# Tuning a minibinder against the bS18 acetyltransferase

The starting design is a 73-residue minibinder that lays the edge of its β-sheet along the N-terminal strand of its target, [ribosomal protein bS18]-alanine N-acetyltransferase from a gammaproteobacterium.

Target: MNIRLSSLDDISAIIAIEQATNETPWTKEQFISSMEAGHYSNVMELKKSVIGFSIFSLIVPEAHLLNIALLHEHQGKGLGRNLLEHTAFQSKTLGAKILFLEVRVSNKKAIRLYESMGFVKDAIRANYYSGKLKEDALLMSLKL

Starting binder: SLDEAKEALREQYGLPEESDDPDYYYMFMPYDPDDPDRPYLLVYRQRDEDGEIVYLVAYLDEDFEIRDVRVEN

Co-folded model of the target and the binder:
């Protein structure tokens, strides 16, 4: 298993994973804009198949996890933790002192994962997530 | 190549072949683009005998040759 930088050859796989896993998926244009803005995009490969991705931005000393996803059949096996560990490692190596994320307040499994890695709860942003039902975001951070 | 760098690291440190085990995997990332001796990192994530996470950090040059290796906990 490997976690590596994305390339344009990965964009179809990334979009497919995003569409399969996110209630409000990013568009292709949003992924391209993210790459053009210089965000760090990475893929997780298992047996040469792309099964997950992560995207973070970095303005030293702050990193922000913008998107992270893992194919459903690969969830619940510690691989989500591995993707997040990679994000923390890469951002710290590049000079970040703190890593931020937002998560749906209803996503208790993700919140527990983030807390188990040392993320702390910072704030709630009301109605941050749109779509069919609006939902609050929990802002969390990890000191690196 | 990156595959050659992985093989070199495996041979030097007696690492196992790649597998689906989530405790043992490679990470590849940019590091210092302005230093031709260290533009990339190849990192092997593993667990020691006590179950603690250990990173084997290889500093790669522009030709993907290993220039230094550090152990980080």
């Amino acid at each position: 298993m490997n976690i590596r930088l994305s390339s344009l050859d990965d964009i179809s796989a990334i979009i497919a994973i995003e569409q399969a896993t996110n209630e409000t998926p990013w568009t292709k244009e949003q992924f391209i804009s993210s790459m053009e803005a210089g965000h760090y995009s990475n893929v997780m490969e298992l047996k040469k198949s792309v099964i997950g991705f992560s995207i973070f931005s970095l303005i030293v000393p702050e990193a922000h996890l913008l998107n992270i996803a893992l194919l459903h059949e690969h969830q619940g096996k510690g691989l989500g933790r591995n993707l997040l560990e990679h994000t923390a490692f890469q951002s710290k190596t590049l000079g970040a002192k703190i890593l931020f994320l937002e998560v749906r307040v209803s996503n208790k499994k993700a919140i527990r994962l983030y807390e188990s890695m040392g993320f702390v709860k910072d704030a709630i942003r009301a109605n941050y997530y749109s779509g069919k039902l609006k939902e609050d975001a929990l802002l969390m951070s990890l000191k690196l | 190549s990156l595959d050659e760098a992985k093989e070199a690291l495996r041979e030097q440190y007696g690492l196992p072949e790649e597998s689906d085990d989530p405790d043992y995997y490679y990470m590849f990332m940019p590091y210092d683009p302005d230093d031709p001796d260290r533009p990339y990192l190849l990192v092997y994530r593993q667990r020691d005998e006590d179950g603690e996470i250990v990173y084997l950090v290889a500093y790669l040059d522009e030709d993907f040759e290993i220039r230094d290796v550090r152990v980080e906990n």

Binder Y26 and F28, in the first strand, make backbone hydrogen bonds with target M1 and I3. The face of the sheet covers a target helix bearing N82, E85, H86, F89, Q90 and T93, while the loop before the first strand reaches target L46 and K47.

However plausible they look, all structures and binding effects here are computed, not measured. Each round substitutes binder residues in the incumbent, the best design so far, and is judged against it.

## The sheet against the target helix

Round 1: what does V43A do? V43, in the second strand, rests against target F89.

Result: The substitution is predicted to be damaging, and the binder has no reliable placement. Alanine is probably too short to support the aromatic ring.

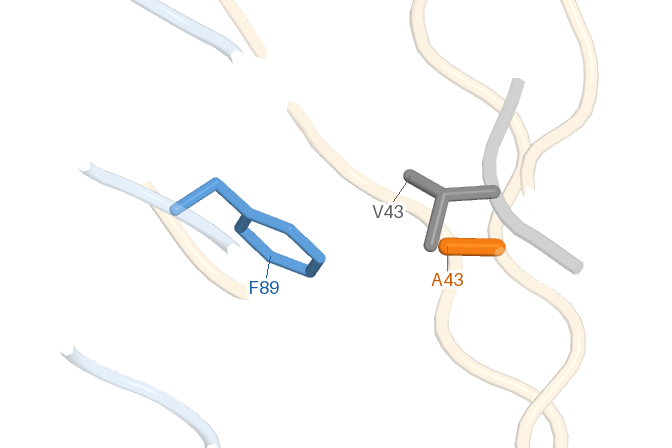
V43A beside target F89, with the old side chain gray, the new one orange and target residues blue. Each close-up shows one of several predicted models, with close polar atoms joined by dashes; the description keeps to bonds found in a majority of the models.

Round 2: how does M27L fare? M27, in the first strand, lies against target H86 and F89.

Result: It is predicted to be severely damaging, leaving the binding mode uncertain. Leucine is also hydrophobic, but its branched shape may fit where the flexible methionine sits only with difficulty.

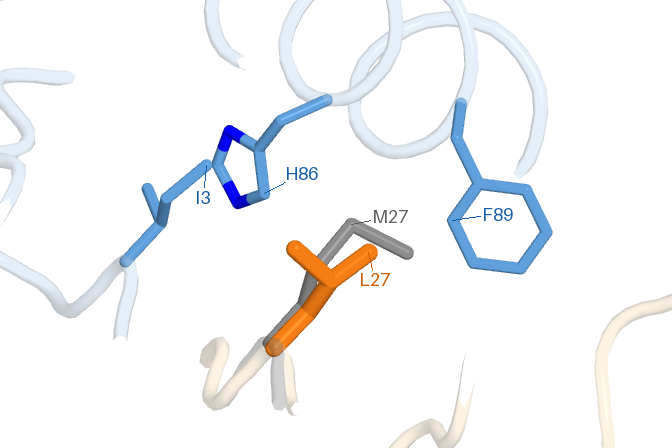
M27L with target I3, H86 and F89.

Round 3: what happens with R45F? R45, in the second strand, forms a salt bridge with target E85.

Result: R45F is predicted to be advantageous and joins the incumbent. The ring lies against target E85, which now pairs with binder R47. The exchange may add packing without sacrificing a salt bridge.

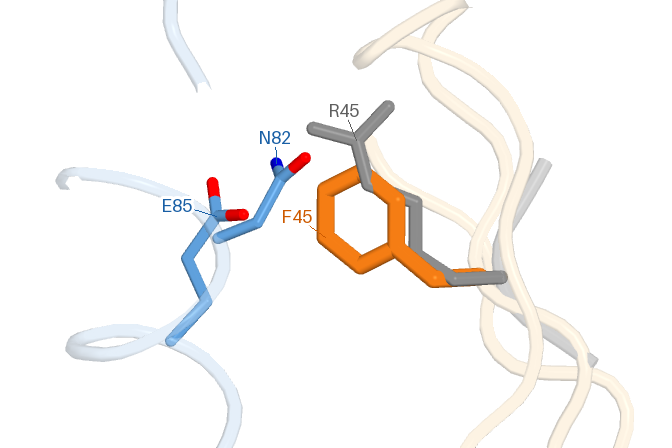
R45F near target N82 and E85.

## The edge strand and its surroundings

Round 4: what of P30Y with E52N? P30, in the first strand, touches target L5. E52, in the third, has no lasting target contact.

Result: The pair is predicted to be advantageous, and both are carried forward. Y30 meets target L5 and Y40, and its backbone hydrogen-bonds to target Q90, while N52 stays clear. Binder F28 gains contacts with target L5 and H86, though Y25 and F45 let go of target E85. The larger ring is the likelier contributor, but neither substitution is tested alone.

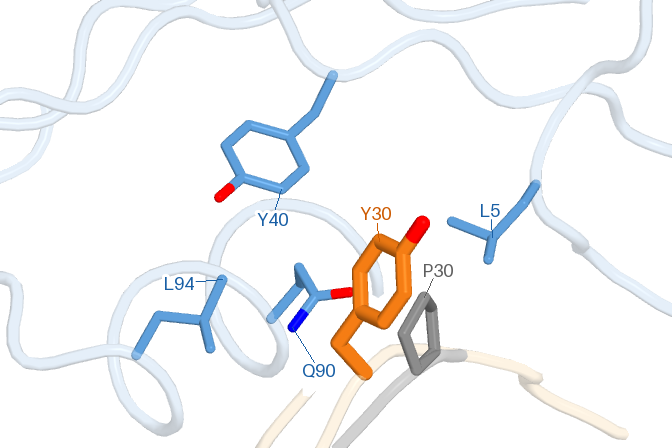
P30Y among target L5, Y40, Q90 and L94.

Round 5: how do S19P and Y30R fare together? Loop residue S19 shares a backbone hydrogen bond with target M1, and Y30 contacts target L5, Y40 and Q90.

Result: The combination is predicted to be severely damaging, with no dependable docking. Proline lacks a backbone NH and arginine brings charge to a hydrophobic patch, so either could be responsible.

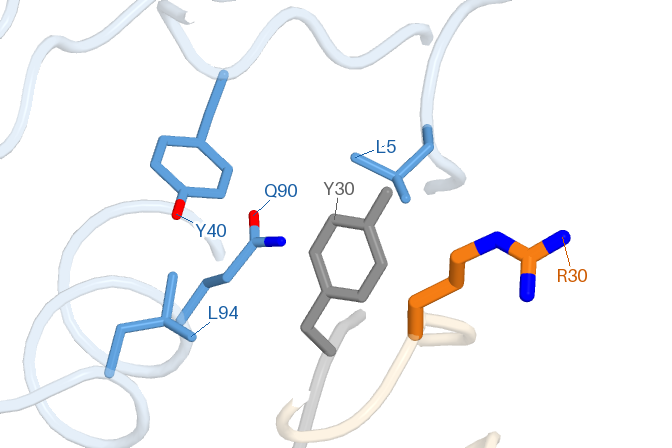
Y30R with target L5, Y40, Q90 and L94.

Round 6: what about D20E with L41Q? Loop residue D20 leans on target L46, and L41, in the second strand, just grazes target F89 and T93.

Result: Together they are predicted to be highly damaging. E20 keeps target L46 and adds a salt bridge to target K47, and Q41 remains marginal, but binder M27 and Y55 lose target E85. A polar residue at 41 may unsettle the sheet, though the contacts do not establish a cause.

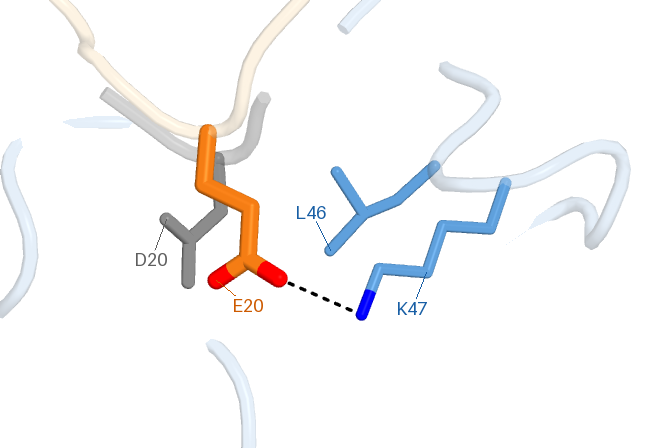
D20E beside target L46 and K47.

Round 7: what does M27L do in the current incumbent? Here M27 spans target E85, H86 and F89.

Result: As before, it is predicted to be severely damaging. L27 touches target I3 and H86 but leaves E85 and F89, suggesting that methionine's reach and shape suit this helix better.

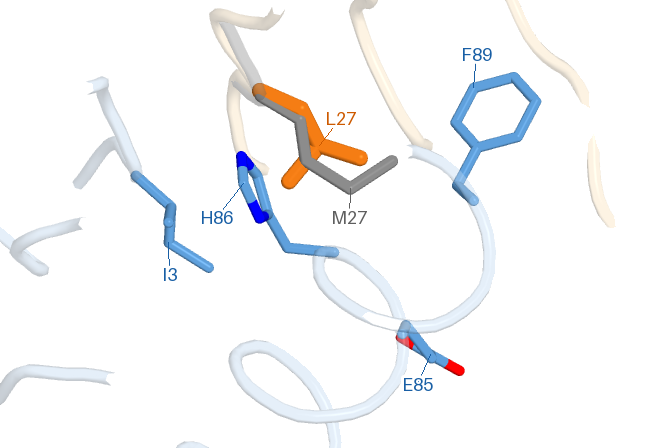
M27L among target I3, E85, H86 and F89.

Round 8: what follows from Y25L with R47W? Y25, in the first strand, nestles against target M1, I3 and N82. R47, in the second, sits near the like-charged target R81.

Result: This pair is predicted to be strongly damaging, and no trustworthy complex emerges. Any relief of repulsion may be outweighed by the loss of tyrosine's ring or the bulk of tryptophan.

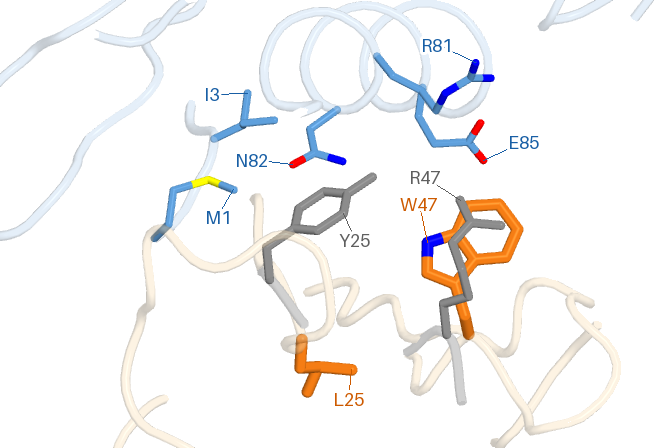
R47W and Y25L, overlaid on the earlier design's pose, with target M1, I3, R81, N82 and E85.

Round 9: how does F28I with Y55I turn out? F28 touches target R4 and L5, and its backbone bonds to target I3 and H86. Y55, in the third strand, contacts target F89 and hydrogen-bonds to target E85.

Result: A heavily damaging effect is predicted. I28 keeps its backbone bonds and target R4 but trades L5 for N2. I55 retains target F89 but has no hydroxyl to offer E85. Either missing aromatic side chain could matter.

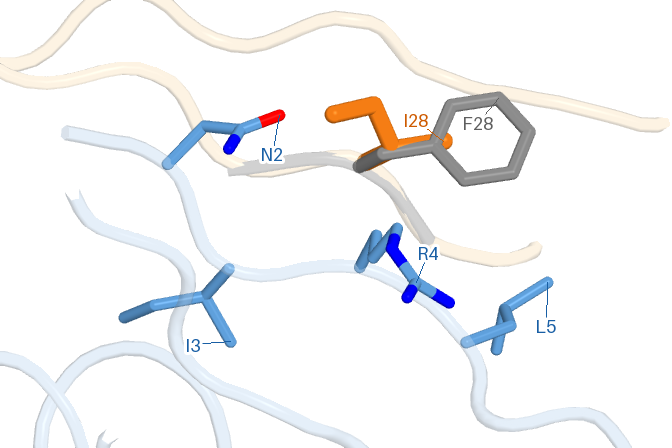
F28I alongside target N2, I3, R4 and L5.

Round 10: what does Y30S do? Y30 lies across target L5 and Y40, with a backbone bond to target Q90.

Result: Serine is predicted to be severely damaging. It only brushes target L5, Q90 and L94, and binder F28 loses its bond to target H86. This lone substitution suggests that a large side chain anchors this end of the strand.

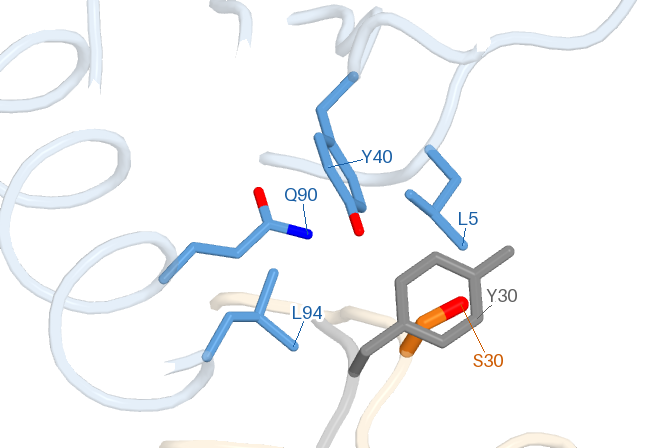
Y30S with target L5, Y40, Q90 and L94.

Round 11: what of Y26W with M29L? Y26 pairs through its backbone with target M1 and I3 and touches target N2. M29, further along the strand, rests on target F89 and Q90.

Result: The two are predicted to be damaging. W26 keeps the same partners and L29 adds target H86, while binder Y55 loses its hydrogen bond to target E85. The contacts offer no clear explanation.

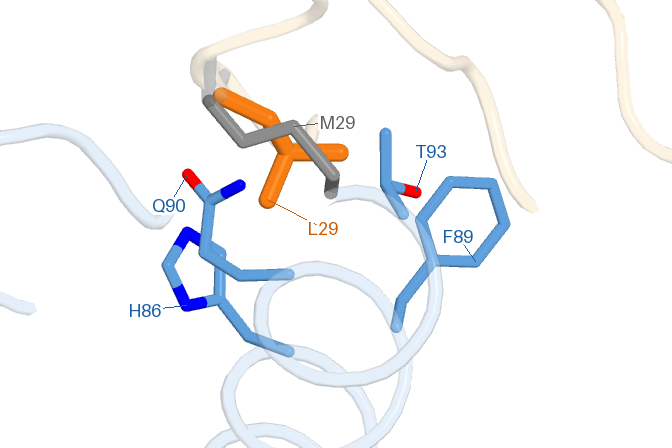
M29L against target H86, F89, Q90 and T93.

## Around the target's N-terminal strand and helix

Round 12: what happens with E18H? Loop residue E18 hydrogen-bonds to the backbone of target M1.

Result: Histidine is predicted to be highly damaging. It makes no persistent contact, and binder D3, D20 and Y26 lose contacts with target K48, L46 and N2, respectively. The carboxylate may secure the loop at the target's positively charged amino terminus.

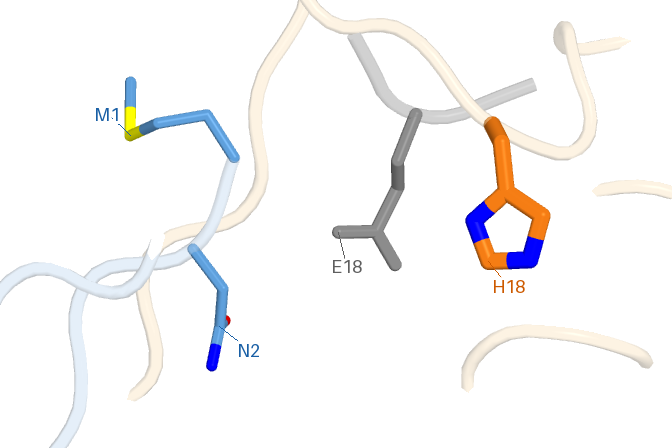
E18H near target M1 and N2.

Round 13: and E18K, replacing that same partner of the target M1 backbone?

Result: Lysine is also predicted to be severely damaging, and the binder's position becomes uncertain. It cannot accept a hydrogen bond through its charged side chain, which fits a preference for an acid here.

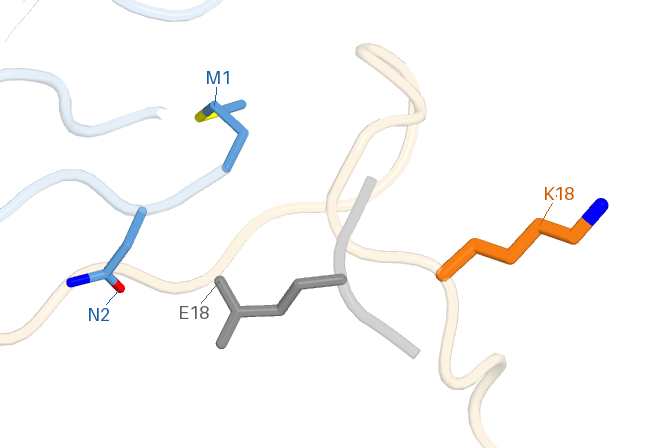
E18K near target M1 and N2.

Round 14: how does M29S fare? M29 sits against target F89 and Q90.

Result: The prediction is strongly damaging, with no settled binding mode. A small polar residue probably leaves this hydrophobic stretch of helix uncovered.

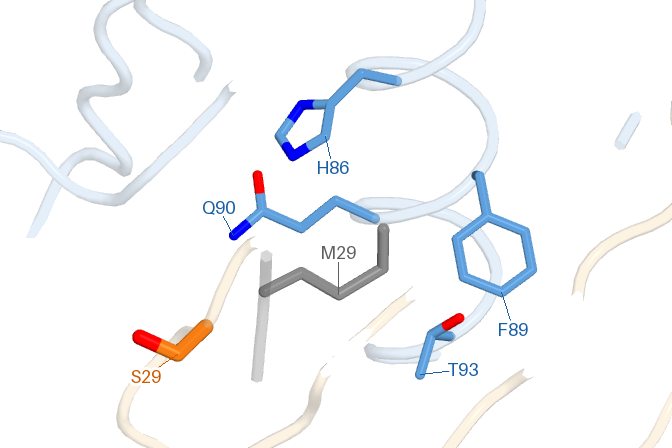
M29S with target H86, F89, Q90 and T93.

Round 15: what does Y25Q do? Y25 lies between target M1, I3 and N82.

Result: Glutamine is predicted to be severely damaging, and no reliable arrangement is found. With the earlier leucine variant, this suggests that the site favors a broad aromatic ring.

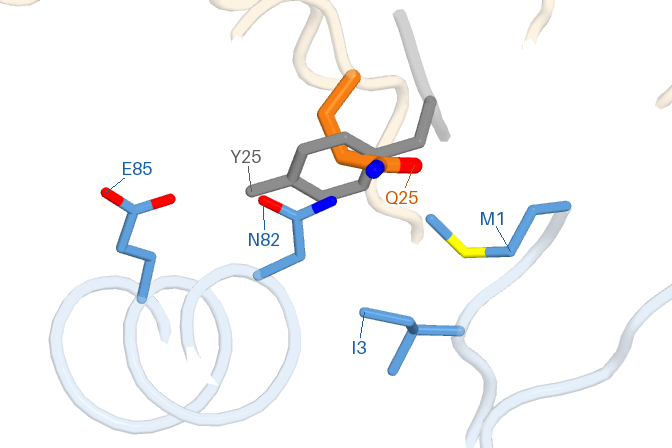
Y25Q among target M1, I3, N82 and E85.

## The rim of the interface

Round 16: what about L2E? L2, in the binder's first helix, only skims target N2 and R4.

Result: L2E is predicted to be advantageous and enters the incumbent. E2 settles against target R4, binder K6 hydrogen-bonds to target N2, and binder Y40 reaches target L5. Binder M27 and F28 give up target F89 and L5, respectively. Opposite charges plausibly help, although no salt bridge to R4 is seen.

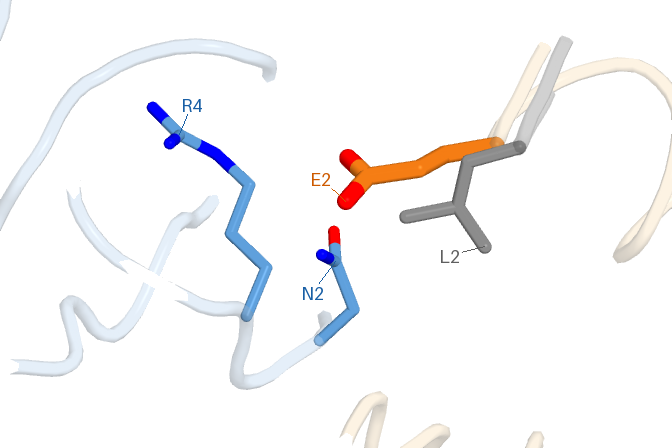
L2E beside target N2 and R4.

Round 17: how do E2D and Y30W fare together? E2 touches target R4, and Y30 contacts target L5, Y40 and Q90.

Result: They are predicted to be heavily damaging. W30 keeps tyrosine's partners, but D2 scarcely reaches the target. Binder E18 loses target M1, and binder Y40 loses target L5. The shorter acid, the bulkier ring or both may shift the fit.

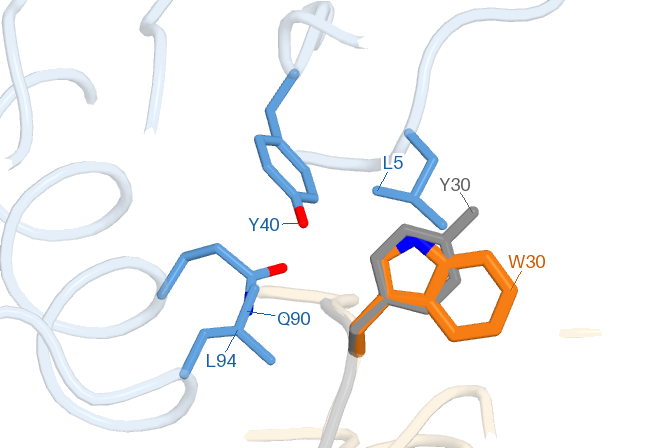
Y30W with target L5, Y40, Q90 and L94.

Round 18: what does Y31I do? Y31, in the loop after the first strand, now makes only glancing contact with target T93 and L94.

Result: Isoleucine is predicted to be severely damaging. It sits closer against target T93, but binder Y30 loses target Y40 and binder Y40 loses target L5. Y31 may help position its neighbors.

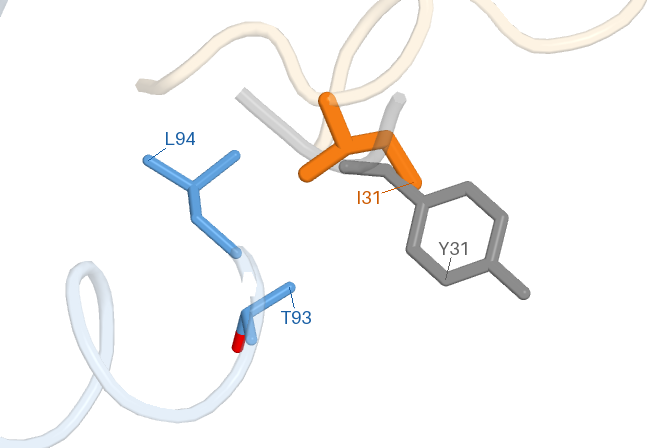
Y31I beside target T93 and L94.

## What this target wants

The best design is the incumbent from round 16, carrying L2E, P30Y, R45F and E52N. It is predicted to be far better than the start, with a confidently modelled interface.

Final binder: SEDEAKEALREQYGLPEESDDPDYYYMFMYYDPDDPDRPYLLVYFQRDEDGNIVYLVAYLDEDFEIRDVRVEN

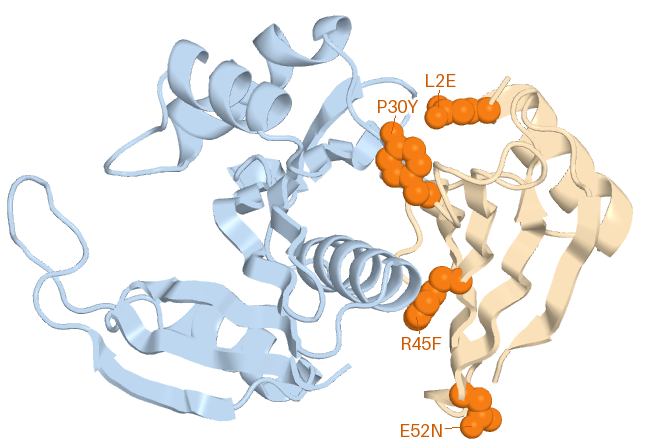
The final complex, with the target pale blue, the binder pale orange and side chains that differ from the start as orange spheres.

The predictions favor an edge strand paired with target M1 and I3, with tyrosine at binder position 25 against target M1, I3 and N82, and at 30 over target L5 and Y40. Against the helix around target H86 and F89, they favor methionines at binder 27 and 29, backed by valine at 43 and phenylalanine rather than arginine at 45. Glutamate suits binder position 18, at the target's amino terminus, and position 2, beside target R4. Binder Y31 is worth keeping despite its light contact, as are F28 and Y55, though those two are only tested together.

The predictions argue against small side chains at binder 29, 30 and 43, leucine at 27, and losing the ring at 25 or the acid at 18. A new salt bridge or closer contact is not enough in itself, since several variants gain one and still fare worse.